# Side-chain swaps in a minibinder for a GyrI-like protein

The target, a GyrI-like small molecule binding domain-containing protein from the Terrabacteria group: MGAEQQRGGETDIGYPVRCERWPAFDLIGFTKIVSSGGEQYDAVRGDGRWEVLRRMAGADQRIYGVASHDAECPEGRYRYTVAVREPAGPCARDDLFPIHIGESEWLVFTLTHFGRQYGAFWQDNPYALTRKLGREFNRAVGLHLDVFDASEDDSMEFWMPVLAGKEGPQ

The starting 79-residue minibinder: GDRILDIIRKHAPEESRAKILDFAKEVQGEDPETYYDLVIDEVDKEAAKYKGDEKKVDKYLDVADKLKAAKEKTLEELS

This is the structural model for those sequences.
Amino acid sequence: MGAEQQRGGETDIGYPVRCERWPAFDLIGFTKIVSSGGEQYDAVRGDGRWEVLRRMAGADQRIYGVASHDAECPEGRYRYTVAVREPAGPCARDDLFPIHIGESEWLVFTLTHFGRQYGAFWQDNPYALTRKLGREFNRAVGLHLDVFDASEDDSMEFWMPVLAGKEGPQ
Amino acid sequence: GDRILDIIRKHAPEESRAKILDFAKEVQGEDPETYYDLVIDEVDKEAAKYKGDEKKVDKYLDVADKLKAAKEKTLEELS
Repeated sequence: MGAEQQRGGETDIGYPVRCERWPAFDLIGFTKIVSSGGEQYDAVRGDGRWEVLRRMAGADQRIYGVASHDAECPEGRYRYTVAVREPAGPCARDDLFPIHIGESEWLVFTLTHFGRQYGAFWQDNPYALTRKLGREFNRAVGLHLDVFDASEDDSMEFWMPVLAGKEGPQ
Repeated sequence: GDRILDIIRKHAPEESRAKILDFAKEVQGEDPETYYDLVIDEVDKEAAKYKGDEKKVDKYLDVADKLKAAKEKTLEELS
């Protein structure tokens, strides 16, 4: 927990940030067309589906929130899916929405107190923060992730896909 | 003229063009580097309003990228 303060050339952007590289992976979860992600979290927490997701999360132990857009979305609305990594084996449920996440490097911003920080984080604007760190949004992936530890819901990581950085060859 | 205003007029999505132009004119009196940075930040803020809509986000990020390229050219000319 001590190494994440290395921020893009020592620029202080007000959030802990680290860089990770991940292969492509698939998510599956409960989806809704919303005006804000909070609407879907309220719905999922309010009817027991959060506990379903916690059990499905398995070894990953993460719950992912994904804003996306498709032809069903009216103007000003978007799809918000609360998901886990797709589990191995058959699934008995037929109410889950799949999302493919392409291979990418990721800037991972930590919001240690999500409830207070989320609004300010979006006012600071993750696209601008990514640019300030000298990185470029990876439009081929096109989706960012709101990531919660399934066992803890006070903190959130925001995962922004970025084009590969110029790291020295090793 | 003003490269920032020209880029916004030519490329900014219709729904936010007037707002971004008004903002750019408000900060036009800053030094060139600050002027560019403030307008780029404003364009990035418009992209954030459309999170989840990849095509709209791309349009705003394209404008921000054009402004960044123009910033680099302008600062090179001033050095």

The site combined the target's aromatic Trp122, Tyr127 and Phe137, its positively charged Arg131 and Arg139, and loop residues including His69 and Gly142. The binder faced it with helices 3 and 4 and the loop between them.

All structures and binding outcomes here were computed, not measured. Each candidate was built from, and compared with, the template, meaning the best design so far. Swapped residues are always the binder's.

## Leucine in place of Asp44, glycine in place of Asp53

This candidate ranked about level with the template and was not kept. Leu44 retained the backbone hydrogen bond to the target's Asn125 but, being uncharged, lost the salt bridge to Arg131. Gly53 traded contact with the target's His69 for a backbone hydrogen bond to Gly142. Gains and losses may have cancelled.

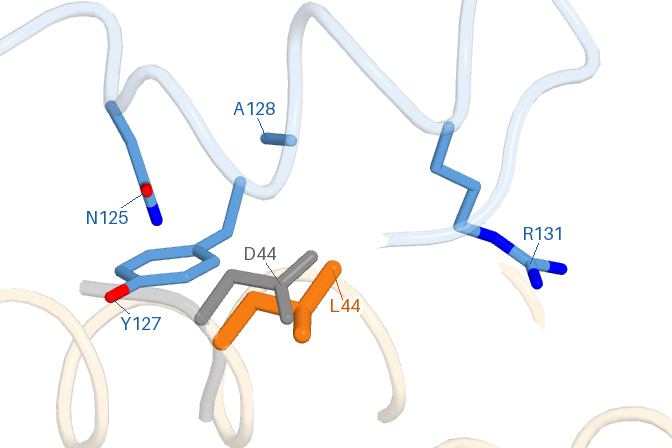
Leucine in place of Asp44, with the old side chain gray, the new one orange, and the target's Asn125, Tyr127, Ala128 and Arg131 blue. In every panel, a dashed line is a polar contact in that particular model; the discussion ignores those that don't recur across predictions.

## Glutamine in place of Lys45, methionine in place of Ala47

Together these swaps were predicted to impair binding. Both helix 3 positions had only grazed the target, Lys45 at Gln123 and Asn125, and Ala47 at Tyr127. The candidate could not be placed reliably, and neither swap can be singled out.

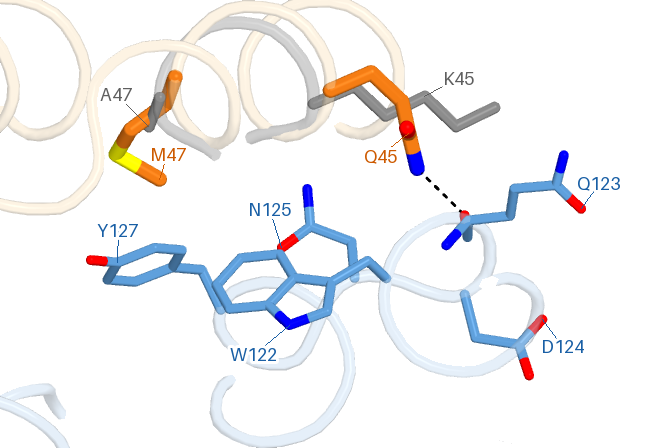
The swaps at 45 and 47, near the target's Gln123, Asn125 and Tyr127.

## Lysine in place of Ala48

Lysine here ranked lower, with an uncertain binding position. Ala48, in helix 3, had nestled against the target's Trp122 and Tyr127, where a long, charged side chain may not fit.

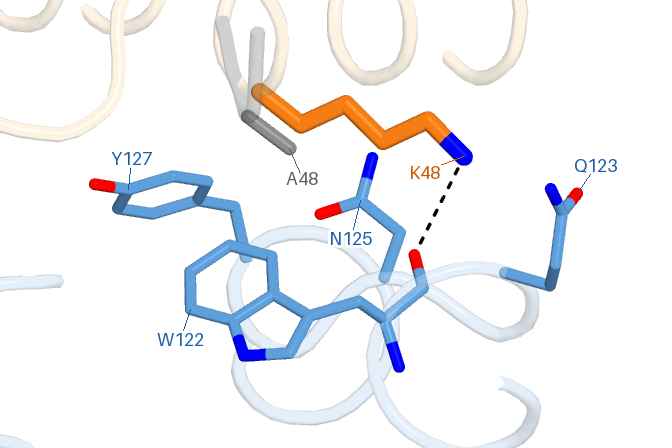
Lysine in place of Ala48, by the target's Trp122 and Tyr127.

## Glycine in place of Ala47

Glycine was expected to hurt badly and left the pose unresolved. Ala47's light touch on the target's Tyr127 hardly explains that, but glycine favors helices much less than alanine and may have loosened helix 3.

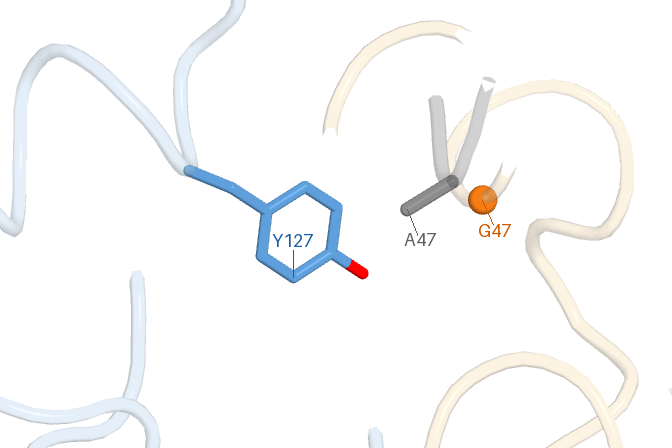
Glycine in place of Ala47, beside the target's Tyr127.

## Asparagine in place of Asp62

Predicted binding was essentially unchanged, and the template stayed. The helix 4 salt bridge to the target's Arg139 dwindled to a glancing contact. The binder's Asp58 and Asp65 also paired with that arginine, perhaps making Asp62 dispensable.

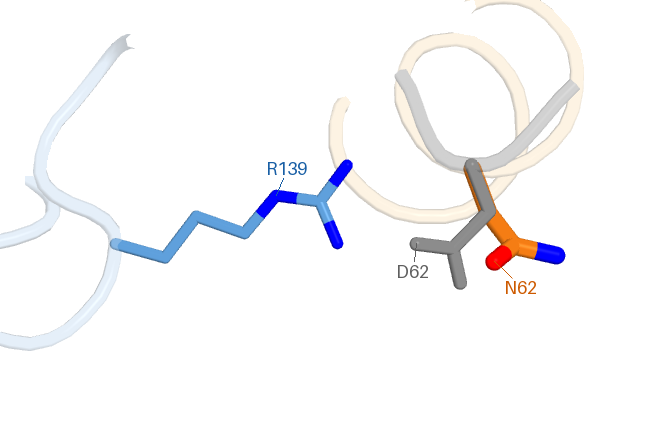
Asparagine in place of Asp62, with the target's Arg139.

## Threonine in place of Gly52

The result was a poorer predicted binder with no dependable pose. Gly52, in the loop, had hydrogen-bonded backbone to backbone with the target's His69. Branched threonine may lack the room or flexibility for that close approach.

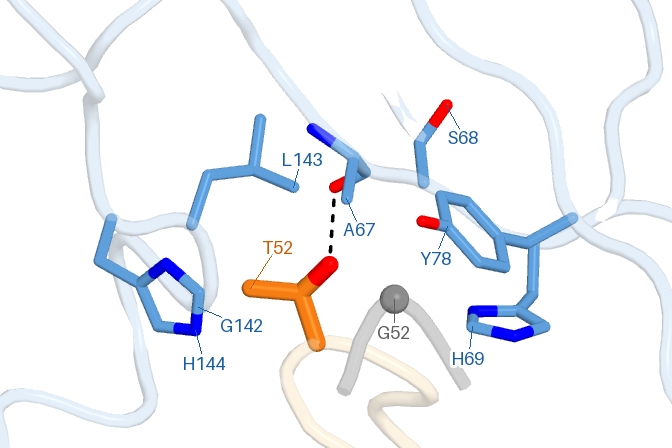
Threonine in place of Gly52, near the target's His69, Tyr78 and Gly142.

## Leucine in place of Ala48

This swap was expected to hurt, and the model could not settle on a placement. Leucine should suit the target's Trp122 and Tyr127 chemically, so its failure alongside lysine's points to limited space.

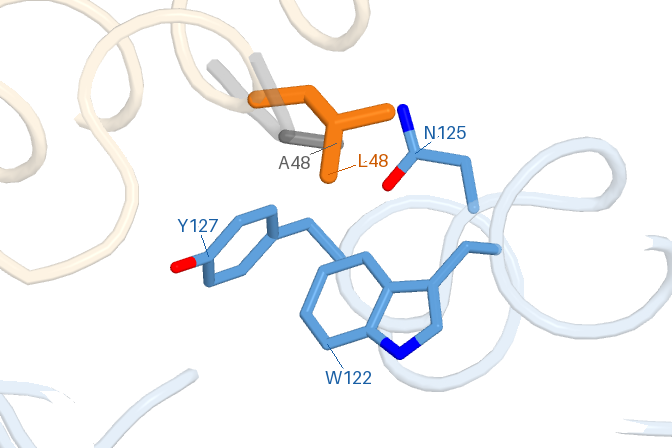
Leucine in place of Ala48, by the target's Trp122 and Tyr127.

## Methionine in place of Ala64

The candidate ranked far lower and had no trustworthy pose. Ala64, in helix 4, had only brushed the target's Arg131. Crowding is possible, though that faint contact does not establish a cause.

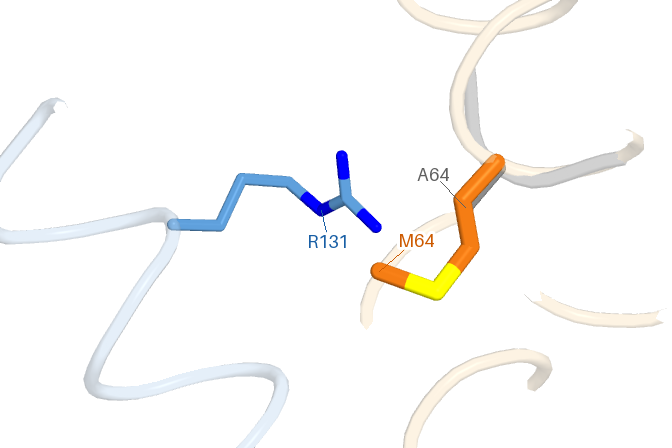
Methionine in place of Ala64, laid onto the template's pose beside the target's Arg131.

## Aspartate in place of Ala64

Aspartate was predicted to bind much more weakly, again without a clear placement. A negative charge near the target's Arg131 sounds attractive, but with both greasy and acidic replacements faring badly, this position probably needs alanine's small size.

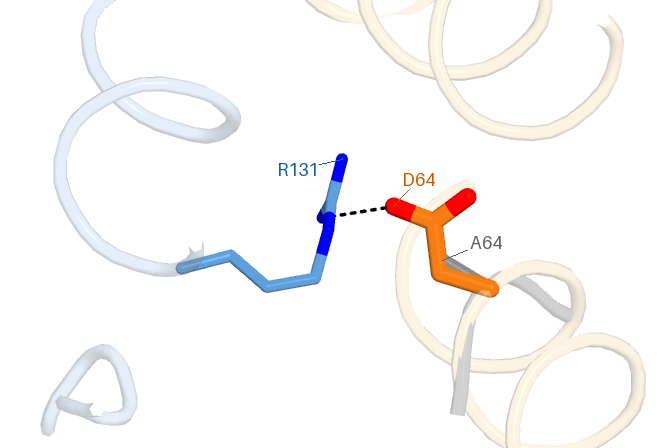
Aspartate in place of Ala64, with the target's Arg131.

## Phenylalanine in place of Lys56

This swap was predicted to impair binding severely. Lys56, in helix 4, had formed a salt bridge with the target's Glu75, which a neutral ring cannot do. That loss may have contributed, though the new pose was too uncertain to interpret.

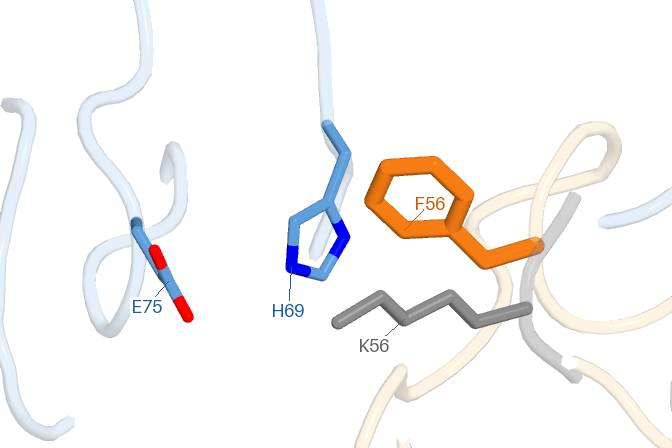
Phenylalanine in place of Lys56, near the target's His69 and Glu75.

## Asparagine in place of Asp53, phenylalanine in place of Glu54

The pair was predicted to improve binding and became the template. Asn53 still leaned on the target's His69. Glu54, at the start of helix 4, had rested against the target's Gly142, whereas Phe54 also reached Phe137, Leu143 and His144. A ring plausibly suits that largely nonpolar patch, but this candidate could not separate the two swaps.

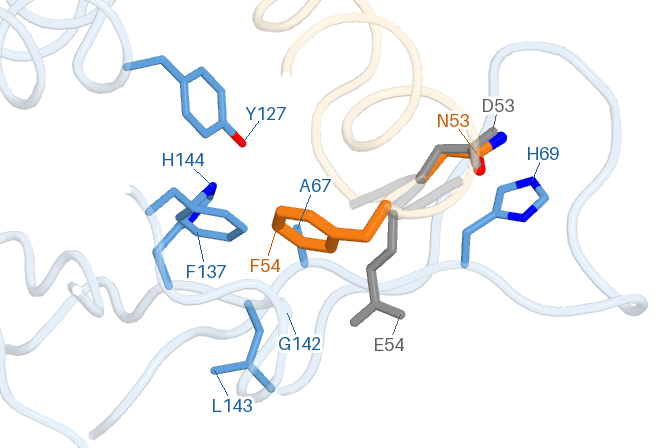
The swaps at 53 and 54, with the target's His69, Phe137, Gly142, Leu143 and His144.

## Glutamate in place of Asp65

Despite keeping the charge, glutamate ranked lower. Asp65, in helix 4, had formed salt bridges with the target's Arg131 and Arg139. Glu65 lost them yet stayed near the target's like-charged Glu136, suggesting that the extra carbon misplaced the acid.

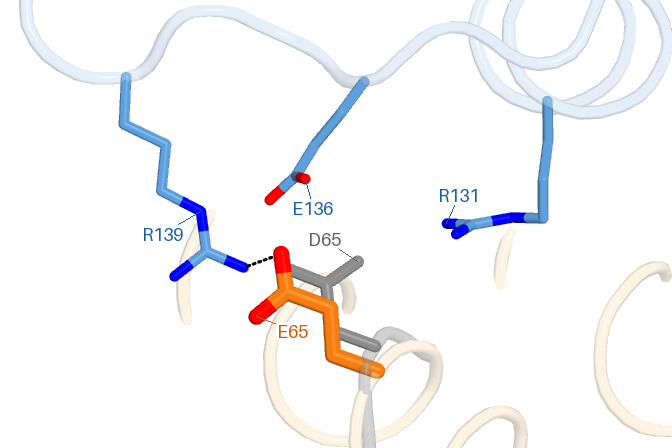
Glutamate in place of Asp65, among the target's Arg131, Glu136 and Arg139.

## Glutamate in place of Asp44

This candidate was predicted to bind more tightly and took over as template. Glu44 kept the backbone bond to the target's Asn125 and the salt bridge to Arg131, and now also lay against that arginine. The binder's Asp41 gained a bridge to Arg131 as Asp65 lost its own. Added reach with the charge retained may explain the benefit.

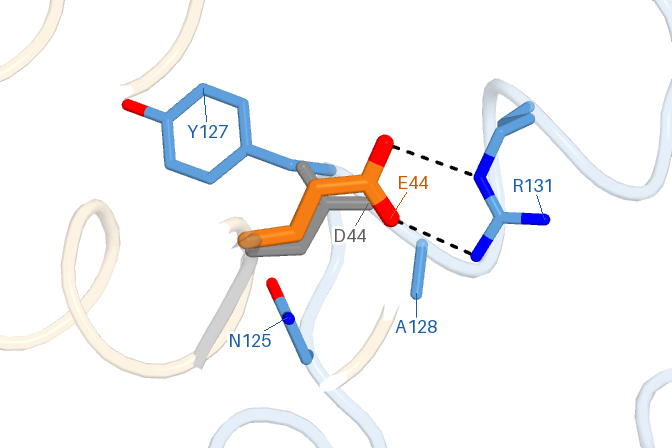
Glutamate in place of Asp44, with the target's Asn125, Tyr127, Ala128 and Arg131.

## Phenylalanine in place of Asp41

Phenylalanine gave a far better predicted binder and was carried forward. This helix 3 position surrendered its salt bridge to the target's Arg131 and instead lay across Asp124, Asn125 and Ala128. Covering that surface was apparently worth more, perhaps because the binder's Glu44 already paired with the arginine.

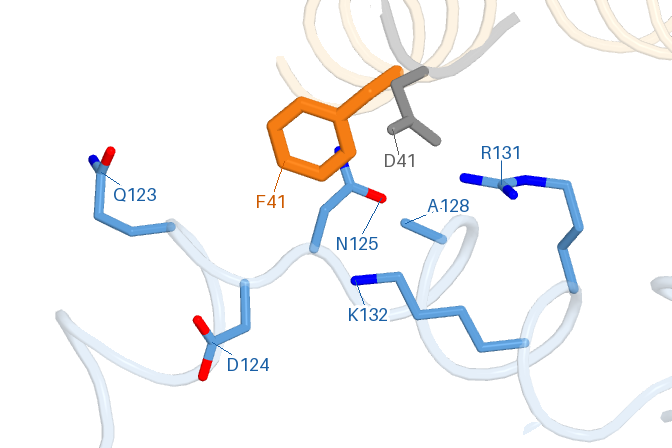
Phenylalanine in place of Asp41, with the target's Asp124, Asn125, Ala128 and Arg131.

## Aspartate in place of Asn53

Restoring aspartate was expected to hurt. It gained hydrogen bonds to the target's His69 and the backbone of Gly76, but the binder's Gly52 lost its bond to His69, and Phe41 slipped off the target's Asp124 and Asn125. The new bonds seemingly did not repay those losses, and Asn53 stayed.

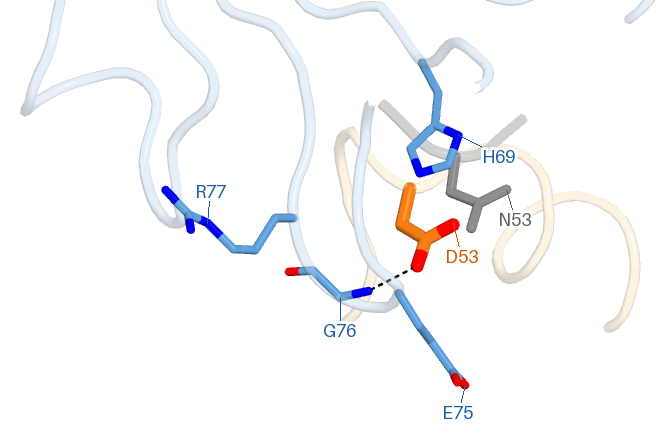
Aspartate in place of Asn53, near the target's His69, Glu75 and Gly76.

## Tyrosine in place of Val57

The ranking fell sharply, and no convincing pose emerged. Val57, in helix 4, had sat against the target's Tyr127, where a much larger side chain probably pushed the partners apart.

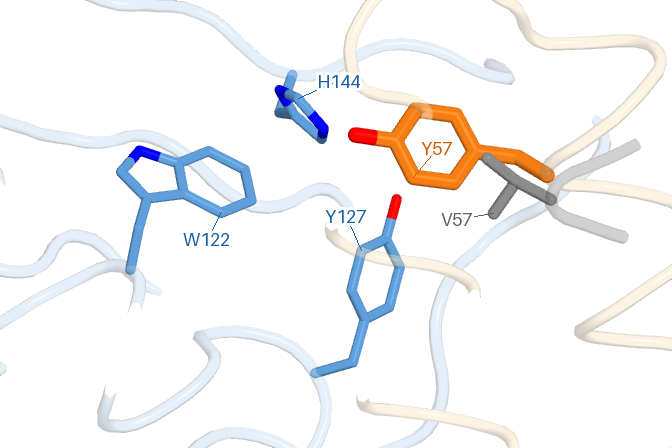
Tyrosine in place of Val57, by the target's Trp122, Tyr127 and His144.

## Threonine in place of Ile40, tryptophan in place of Asn53

These swaps left predicted binding about the same and were not adopted. Thr40, in helix 3, still touched the target's Arg131, and Trp53 still touched His69. Tryptophan's extra bulk found no new partner.

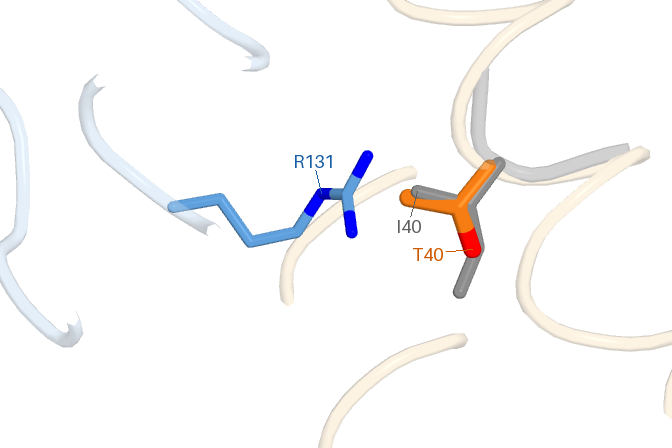
Threonine in place of Ile40, beside the target's Arg131.

## Proline in place of Ala48

Proline ranked about even, so the template stood. The binder shifted, with Pro48 adding the target's Asn125 and Tyr127 to its Trp122 contact. Meanwhile, the binder's Ile40 left the target's Arg131, and Phe41 left Asp124 and Asn125. Proline's compactness may explain why it was tolerated where lysine and leucine, on an earlier template, were not.

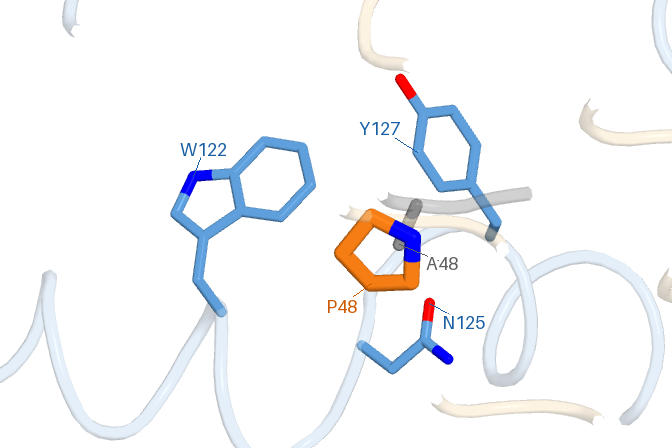
Proline in place of Ala48, by the target's Trp122, Asn125 and Tyr127.

## The design that emerged

The best design carried Phe41, Glu44, Asn53 and Phe54. It ranked far higher than the start, with a confidently predicted interface.

Its sequence: GDRILDIIRKHAPEESRAKILDFAKEVQGEDPETYYDLVIFEVEKEAAKYKGNFKKVDKYLDVADKLKAAKEKTLEELS

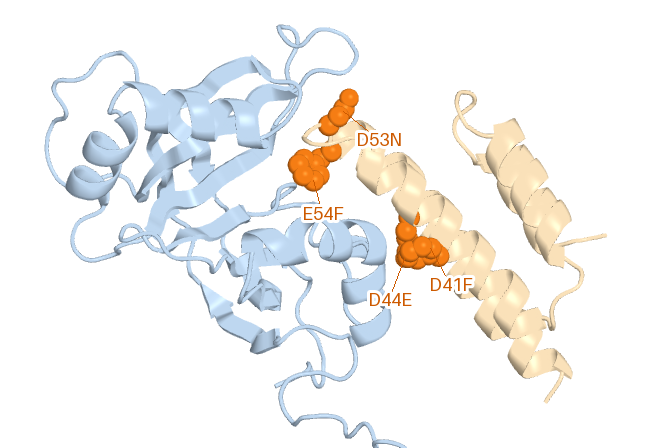
The final complex, with the target pale blue, the binder pale orange and the changed side chains as orange spheres.

## What this target wants

The predictions favor aromatic rings at two binder positions: 41, over the target's Asp124, Asn125 and Ala128, and 54, against Phe137 and Gly142 through His144. The evidence is firmer for Phe41, which was tested alone.

Around the target's Trp122 and Tyr127, they favor compact side chains, with the binder's Ala47, Ala48 and Val57 worth keeping. The binder's Leu61, never varied, lay against the target's Tyr127 and Phe137. Near the target's His69, they favor glycine at binder position 52 and asparagine over aspartate at 53.

The target's arginines appear to want acids of the right length: glutamate at binder position 44 for Arg131, and aspartate at 65 for Arg139. The binder's Asp58 also paired with Arg139, while the charge at 62 seemed optional.

The predictions argue against glycine at binder position 47, long side chains at 48, aromatics at 56 or 57, and anything tried that was larger than alanine at 64. Even positions that scarcely met the target could be costly to change.